# Recognizing a charged helical surface with a nanobody

This site on a DoxX family membrane protein from Corynebacterium posed a mixed chemical problem. Lysines and arginines lay among acidic residues, nonpolar side chains and exposed backbone, and a binder had to compensate for the water it displaced from the polar groups. All structures and outcomes here were model predictions, and experiments might show different effects.

Target sequence: MSMQIPESVRLAAVLVPLAGVGALHFPPKTARVVDRLIPEFLPGPKRAWTVGSGVIEVGTAAALLMPRTRSAAATVAAVLLTALWVGNIKMAWDWRGKSPSKRAIAYGRLPLQIPLIAAARSLR

Starting nanobody: QVQLVESGGGLVRTGGSLRLSCAASGSTSGIFSAKWYRQAPGLQREWIATIDPYDTVYYASSVEGRFTGSRENEETVYLYLNNLEPEDTAVYYCEVFYAPTANSYWGQGTQVTVSS

Residues are numbered sequentially along each chain, without an antibody scheme. All substitutions were in the nanobody, whose binding loops are CDR1, CDR2 and CDR3.

## 1. Positions 33, 97 and 100

The first variant changed S to D at position 33 in CDR1, with F to D at 97 and P to Q at 100 in CDR3. S33 had no lasting contact, F97 rested against target W95, and P100 against target L37.

Predicted binding was stronger, and all three substitutions were carried forward. Both aspartates formed salt bridges with target K102, and D97 also with target K98. Q100 hydrogen-bonded to the target backbone at R36, L37 and I38, while binder F32 picked up target W95. Charge pairing and backbone recognition probably helped, though their shares could not be separated.

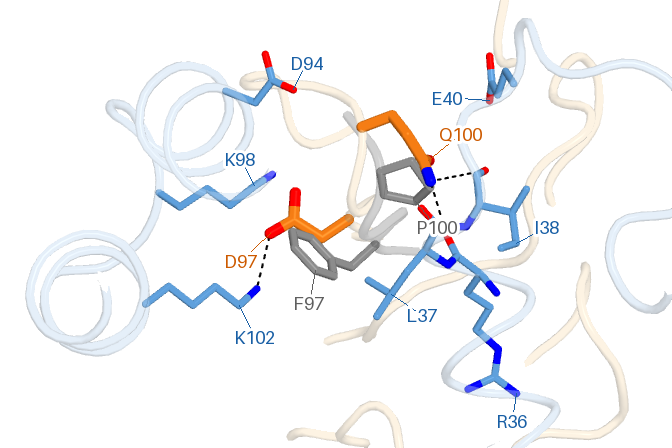
P to Q at 100 and F to D at 97, with old side chains gray, new ones orange, and target residues, including L37, K98 and K102, blue. These views use one predicted model apiece and draw its polar contacts as dashes; some don't hold up in repeat predictions, and the text doesn't count them.

## 2. Positions 29, 100 and 101

Next came S to A at position 29, Q to D at 100 and T to D at 101. S29 had hydrogen-bonded to target E40, Q100 to the target backbone, and the backbone of T101 to target K98.

The combination was predicted to destabilize the complex. A29 and D101 bonded through their backbones, but D100 lost the glutamine's bonds and sat near target E40. Replacing a hydrogen-bond donor with a repelling charge was a plausible cause.

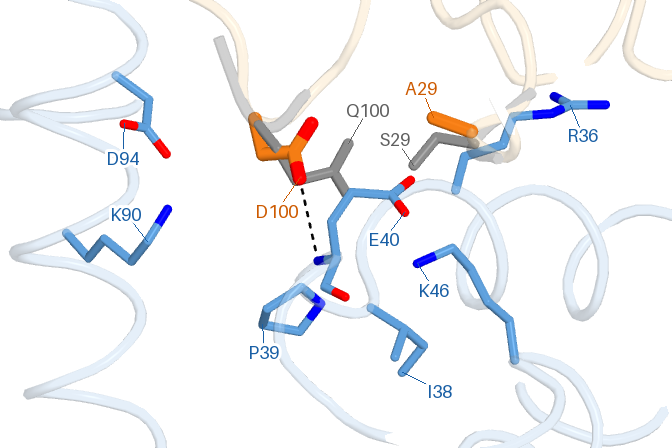
Q to D at 100 and S to A at 29, with target R36, I38 and E40.

## 3. Positions 29, 98 and 100

This variant combined S to R at position 29, Y to E at 98 and Q to E at 100. S29 had engaged target E40, the backbone of Y98 target K98, and Q100 the target backbone.

Predicted binding was far weaker, and no reliable binding geometry emerged. Glutamate resembles glutamine in shape but lacks its amide donor, which may have contributed.

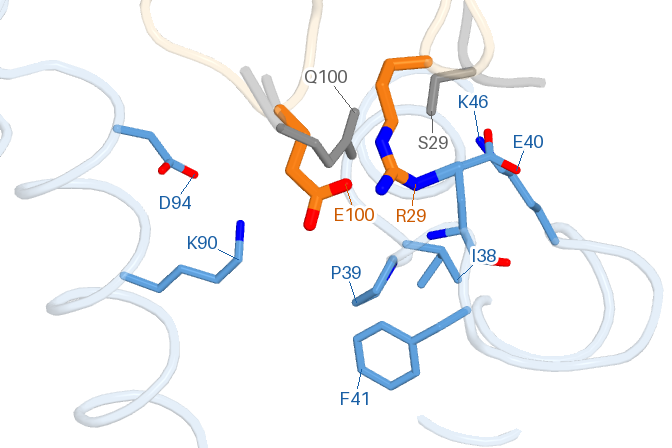
Q to E at 100 and S to R at 29, with target I38, E40 and K46.

## 4. Positions 53, 101 and 102

The substitutions were P to Y at position 53, T to Y at 101 and A to K at 102. P53, in CDR2, had contacted target V33 and R36, while T101 met target K98 and A102 lay against target D94.

A large destabilization was predicted, leaving the nanobody's placement uncertain. The bulkier side chains may have crowded places where its backbone approached the target.

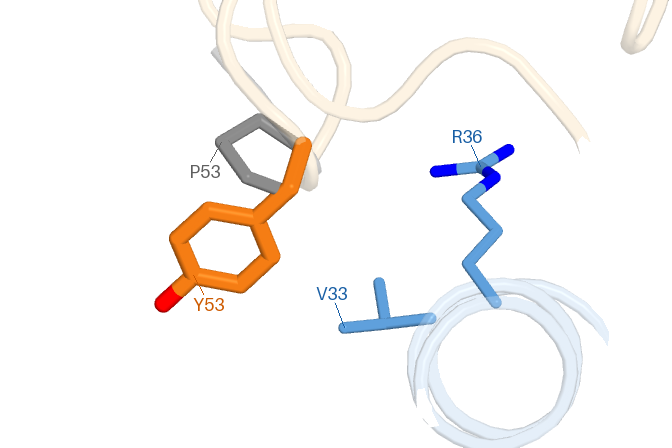
P to Y at 53, laid onto the earlier pose, with target V33 and R36.

## 5. Positions 53, 54 and 98

Here P to L at position 53 accompanied Y to W at 54 and Y to G at 98. P53 and Y54 had both leaned on target V33, and the backbone of Y98 had bonded to target K98.

Predicted binding weakened. The backbone bonds survived and W54 additionally reached target T30, but L53 lost contact with V33. Removing proline and introducing glycine may also have loosened the loops.

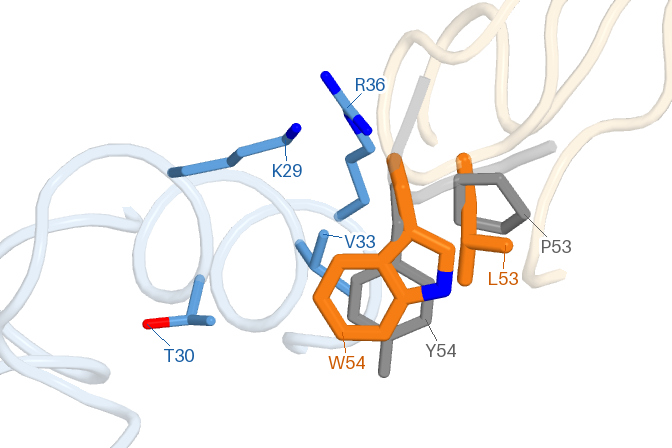
Y to W at 54 and P to L at 53, with target K29, T30, V33 and R36.

## 6. Positions 28 and 100

T to I at position 28 was paired with Q to P at 100. T28 had only grazed target E40 and K46, whereas Q100 bonded to the target backbone.

The pair was predicted to destabilize the complex greatly, with no dependable pose. Proline cannot donate glutamine's hydrogen bonds, a likely cost, although the starting design had accommodated it and isoleucine may have contributed.

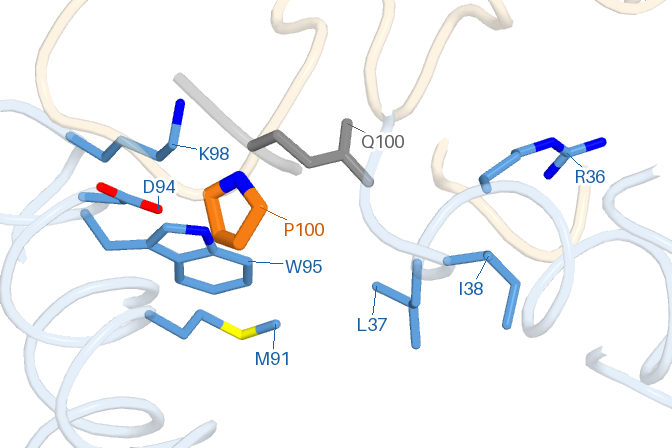
Q to P at 100, laid onto the earlier pose, with target R36, L37 and I38.

## 7. Positions 31 and 32

CDR1 received I to R at position 31 and F to H at 32. I31 had brushed target R36, while F32 nestled against target R36, L37 and W95.

Predicted binding fell sharply, and the contacts could not be assigned. Histidine may have been too polar for this patch, and the added arginine may have repelled target R36.

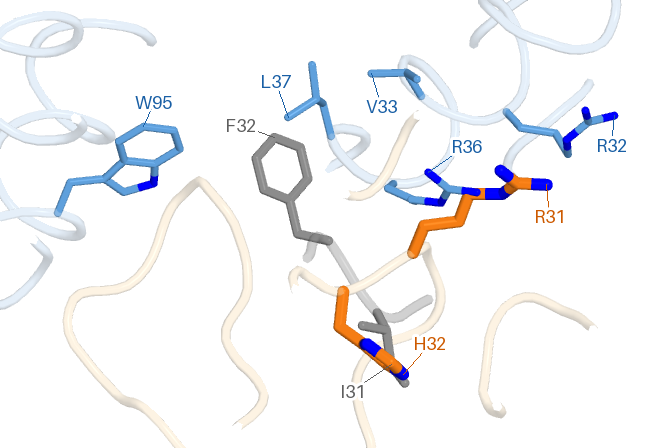
F to H at 32 and I to R at 31, laid onto the earlier pose, with target R36, L37 and W95.

## 8. Positions 27, 98 and 101

This variant carried S to N at position 27, Y to H at 98 and T to S at 101. S27 had hydrogen-bonded to target E40, and the other two, through their backbones, to target K98.

Predicted binding was weaker. Both backbone bonds persisted and H98 gained a bond to target E40, but N27 scarcely reached that glutamate, and binder E74 lost its salt bridge to target R36. The losses apparently outweighed the gain.

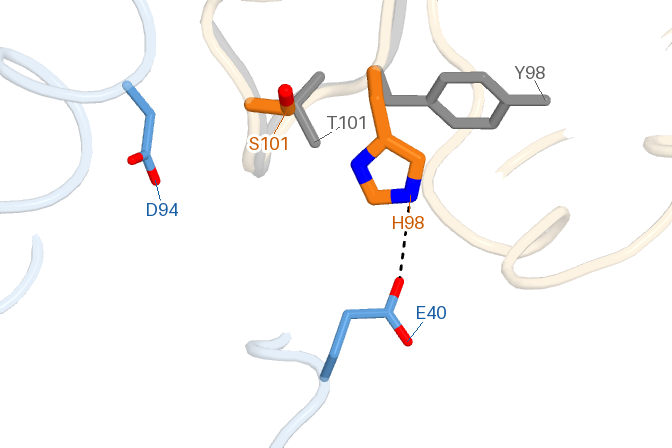
T to S at 101 and Y to H at 98, with target E40 and D94.

## 9. Positions 54 and 99

Y to D at position 54 came with A to T at 99. Y54 had touched target V33 and K29, and the backbone of A99 had bonded to target W95.

The complex was predicted to be much less stable, with no trustworthy arrangement. Aspartate would cover a valine poorly, and branched threonine might not have fitted where alanine did.

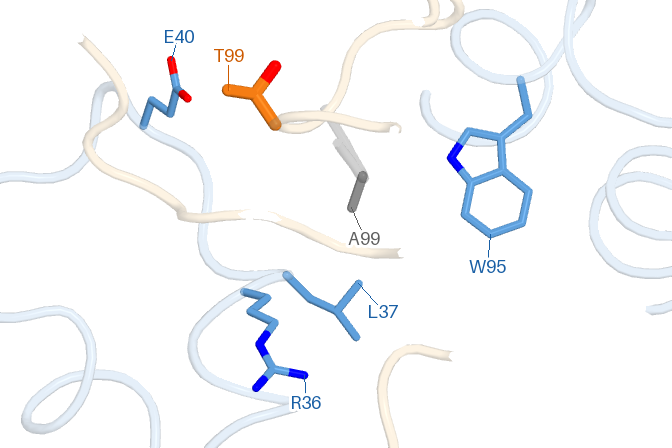
A to T at 99, laid onto the earlier pose, with target L37 and W95.

## 10. Positions 32 and 100

The substitutions were F to L at position 32 and Q to K at 100. F32 had contacted target R36, L37 and W95, and Q100 the backbone from R36 to I38.

Predicted binding was much weaker. L32 made only glancing contacts. K100 formed a salt bridge with target E40, but retained only the backbone bond to I38 and approached the like charge of target K46. The new ion pair seemingly could not replace the lost packing and hydrogen bonds.

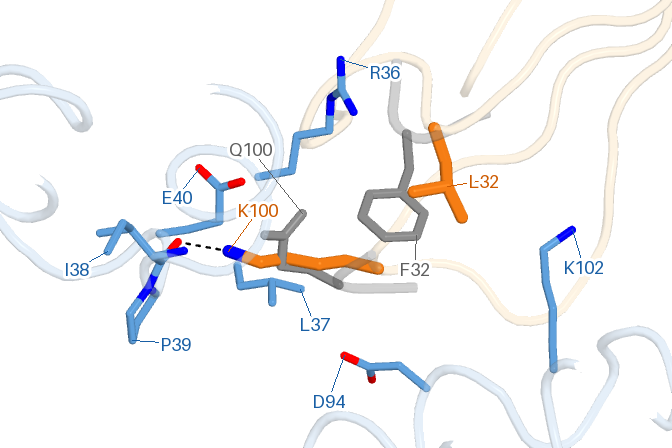
Q to K at 100 and F to L at 32, with target L37, I38 and E40.

## 11. Positions 28 and 97

T to K at position 28 was combined with D to E at 97. T28 had skimmed target E40 and K46, while D97 paired with target K98 and K102.

This variant was predicted to stabilize the complex and became the best design so far. K28 lay against target E40, with hydrogen bonds involving each residue's backbone. E97 kept only the bridge to K102, while binder D55 gained bridges to target R32 and R36. A closer fit around E40 and the added ion pairs may have supplied the benefit, but neither substitution was tested alone.

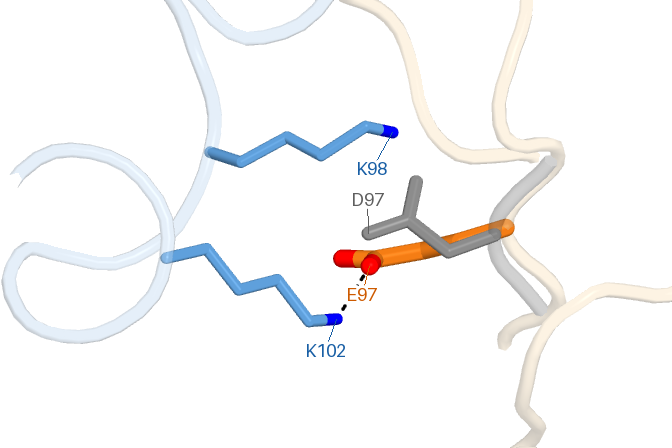
D to E at 97, with target K98 and K102.

## 12. Positions 27, 53 and 54

On that background came S to A at position 27, P to T at 53 and Y to F at 54. S27 had bonded to target E40, and P53 and Y54 had covered target V33.

Predicted binding was essentially unchanged, and the variant was not retained. F54 still covered V33, and T53 added a hydrogen bond to target R36. That bond perhaps offset the loss of the S27 contact and of binder D55's salt bridges.

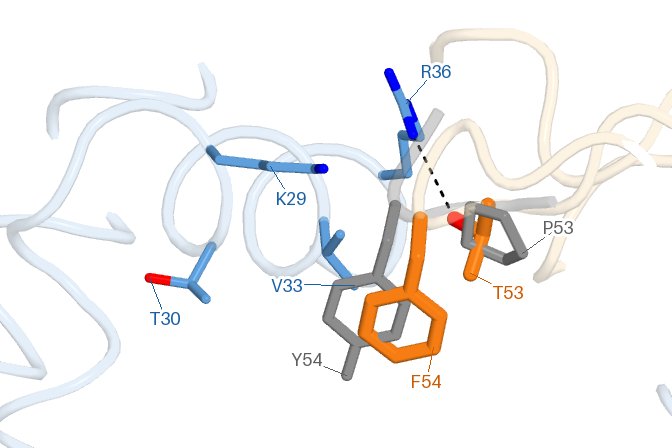
P to T at 53 and Y to F at 54, with target V33 and R36.

## 13. Positions 53 and 54

P to T at position 53 and Y to F at 54 were then tried with binder S27 intact. Both original residues had rested on target V33.

Predicted binding was far weaker than for the best design so far, without a reliable pose. Only position 27 distinguished this from the preceding variant, and the contacts did not explain the difference.

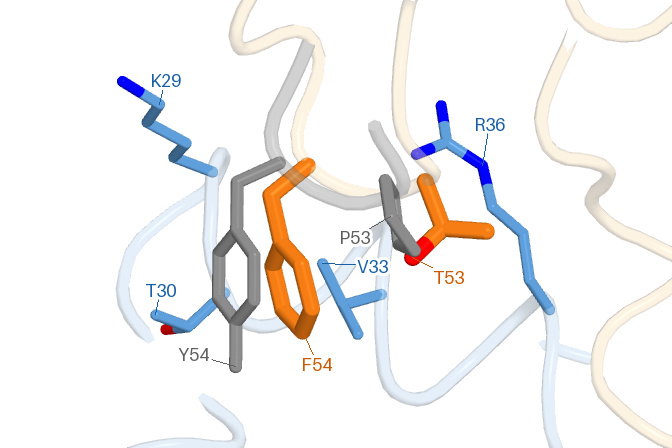
Y to F at 54 and P to T at 53, laid onto the earlier pose, with target V33 and R36.

## 14. Positions 97 and 99

CDR3 received E to D at position 97 and A to S at 99. E97 had paired with target K102, while A99 touched target L37 and bonded to W95.

Strong destabilization was predicted. The nanobody shifted, both new residues made only marginal contact, and binder K28 moved toward target L42 and K46. Because aspartate had served at 97 earlier, a polar serine beside target L37 was the likelier cause, though it was not isolated.

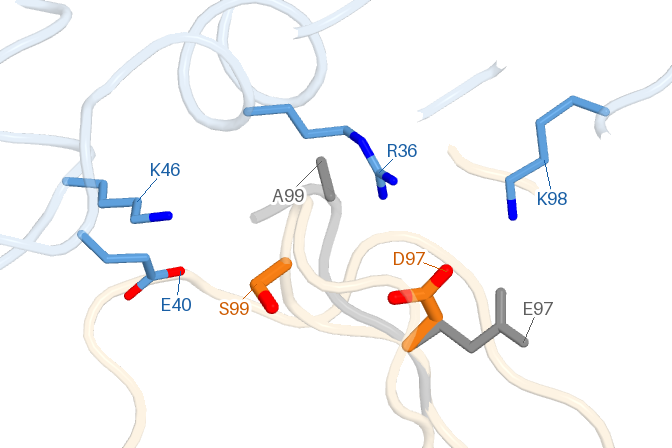
A to S at 99 and E to D at 97, with the old binder laid onto the new pose, and target R36, E40, K46 and K98.

## 15. Positions 29 and 97

S to R at position 29 joined E to T at 97. S29 had held target E40 through both side chain and backbone, and E97 had bridged to target K102.

Predicted binding dropped steeply, and no placement was convincing. Threonine could not preserve the salt bridge, and arginine, also present in variant 3, may have been too large despite its attraction to glutamate.

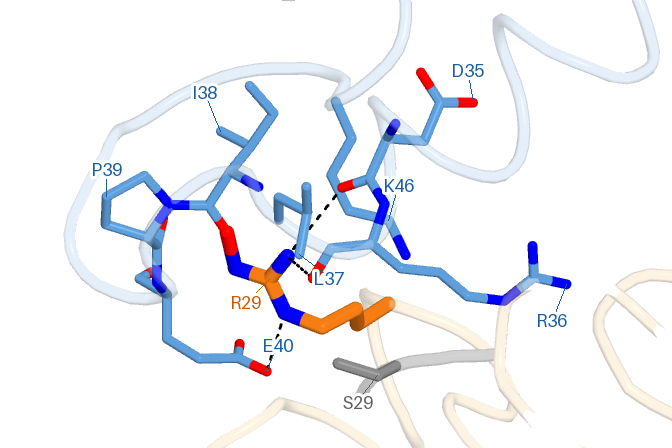
S to R at 29, with target R36, E40 and K46.

## 16. Positions 27, 32 and 54

This variant changed S to T at position 27, F to L at 32 and Y to L at 54. S27 had contacted target E40, F32 target L37 and W95, and Y54 target V33.

The substitutions were predicted to destabilize the complex severely. In a shifted pose, T27 had no stable partner, L32 moved to target R32, D35 and R36, and L54 touched target K29 and V33. As in variant 10, leucine seemed unable to replace the ring at 32.

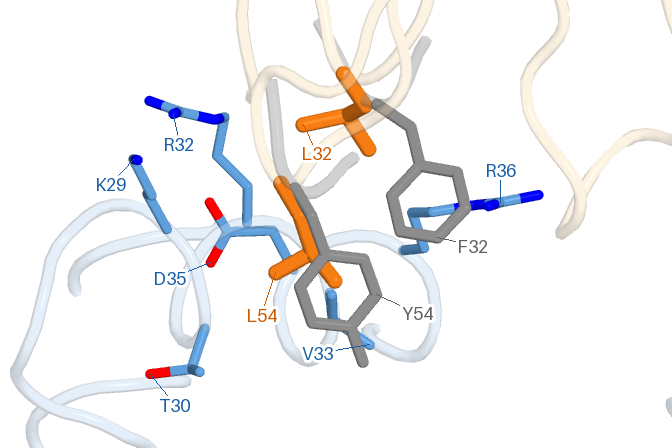
F to L at 32 and Y to L at 54, with the old binder laid onto the new pose, and target R32, V33, D35 and R36.

## What the predictions favored

Variant 11 was the best overall, with a confidently modelled interface and far stronger predicted binding than the start. It carried T to K at position 28, S to D at 33, F to E at 97 and P to Q at 100.

Final sequence: QVQLVESGGGLVRTGGSLRLSCAASGSKSGIFDAKWYRQAPGLQREWIATIDPYDTVYYASSVEGRFTGSRENEETVYLYLNNLEPEDTAVYYCEVEYAQTANSYWGQGTQVTVSS

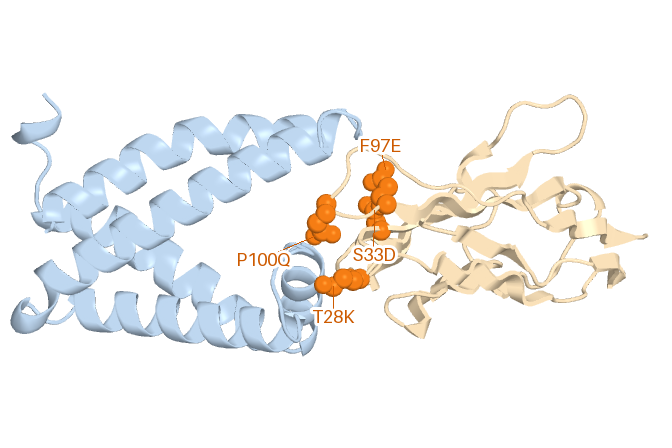
The final complex, with the target pale blue, the binder pale orange, and side chains differing from the start as orange spheres.

The predictions favored acidic residues facing the target's basic ones: binder D33 and E97 at target K102, binder D55 at target R32 and R36, and framework E74 at R36. Target E40 was best served by small serines at binder positions 27 and 29, flanking K28. Glutamine was preferred at 100, probably because its neutral amide could bond to exposed backbone near E40 without repulsion.

The nonpolar contacts favored binder F32 against target L37 and W95, a small alanine at 99, and P53 and Y54 over target V33. Binder positions 98 to 102 also contributed several backbone bonds.

Changes to avoid included charge or proline at 100, arginine at 29, replacement of the phenyl ring at 32, and larger or polar residues at 99. Each was tested only alongside other substitutions, so these cautions remained inferences.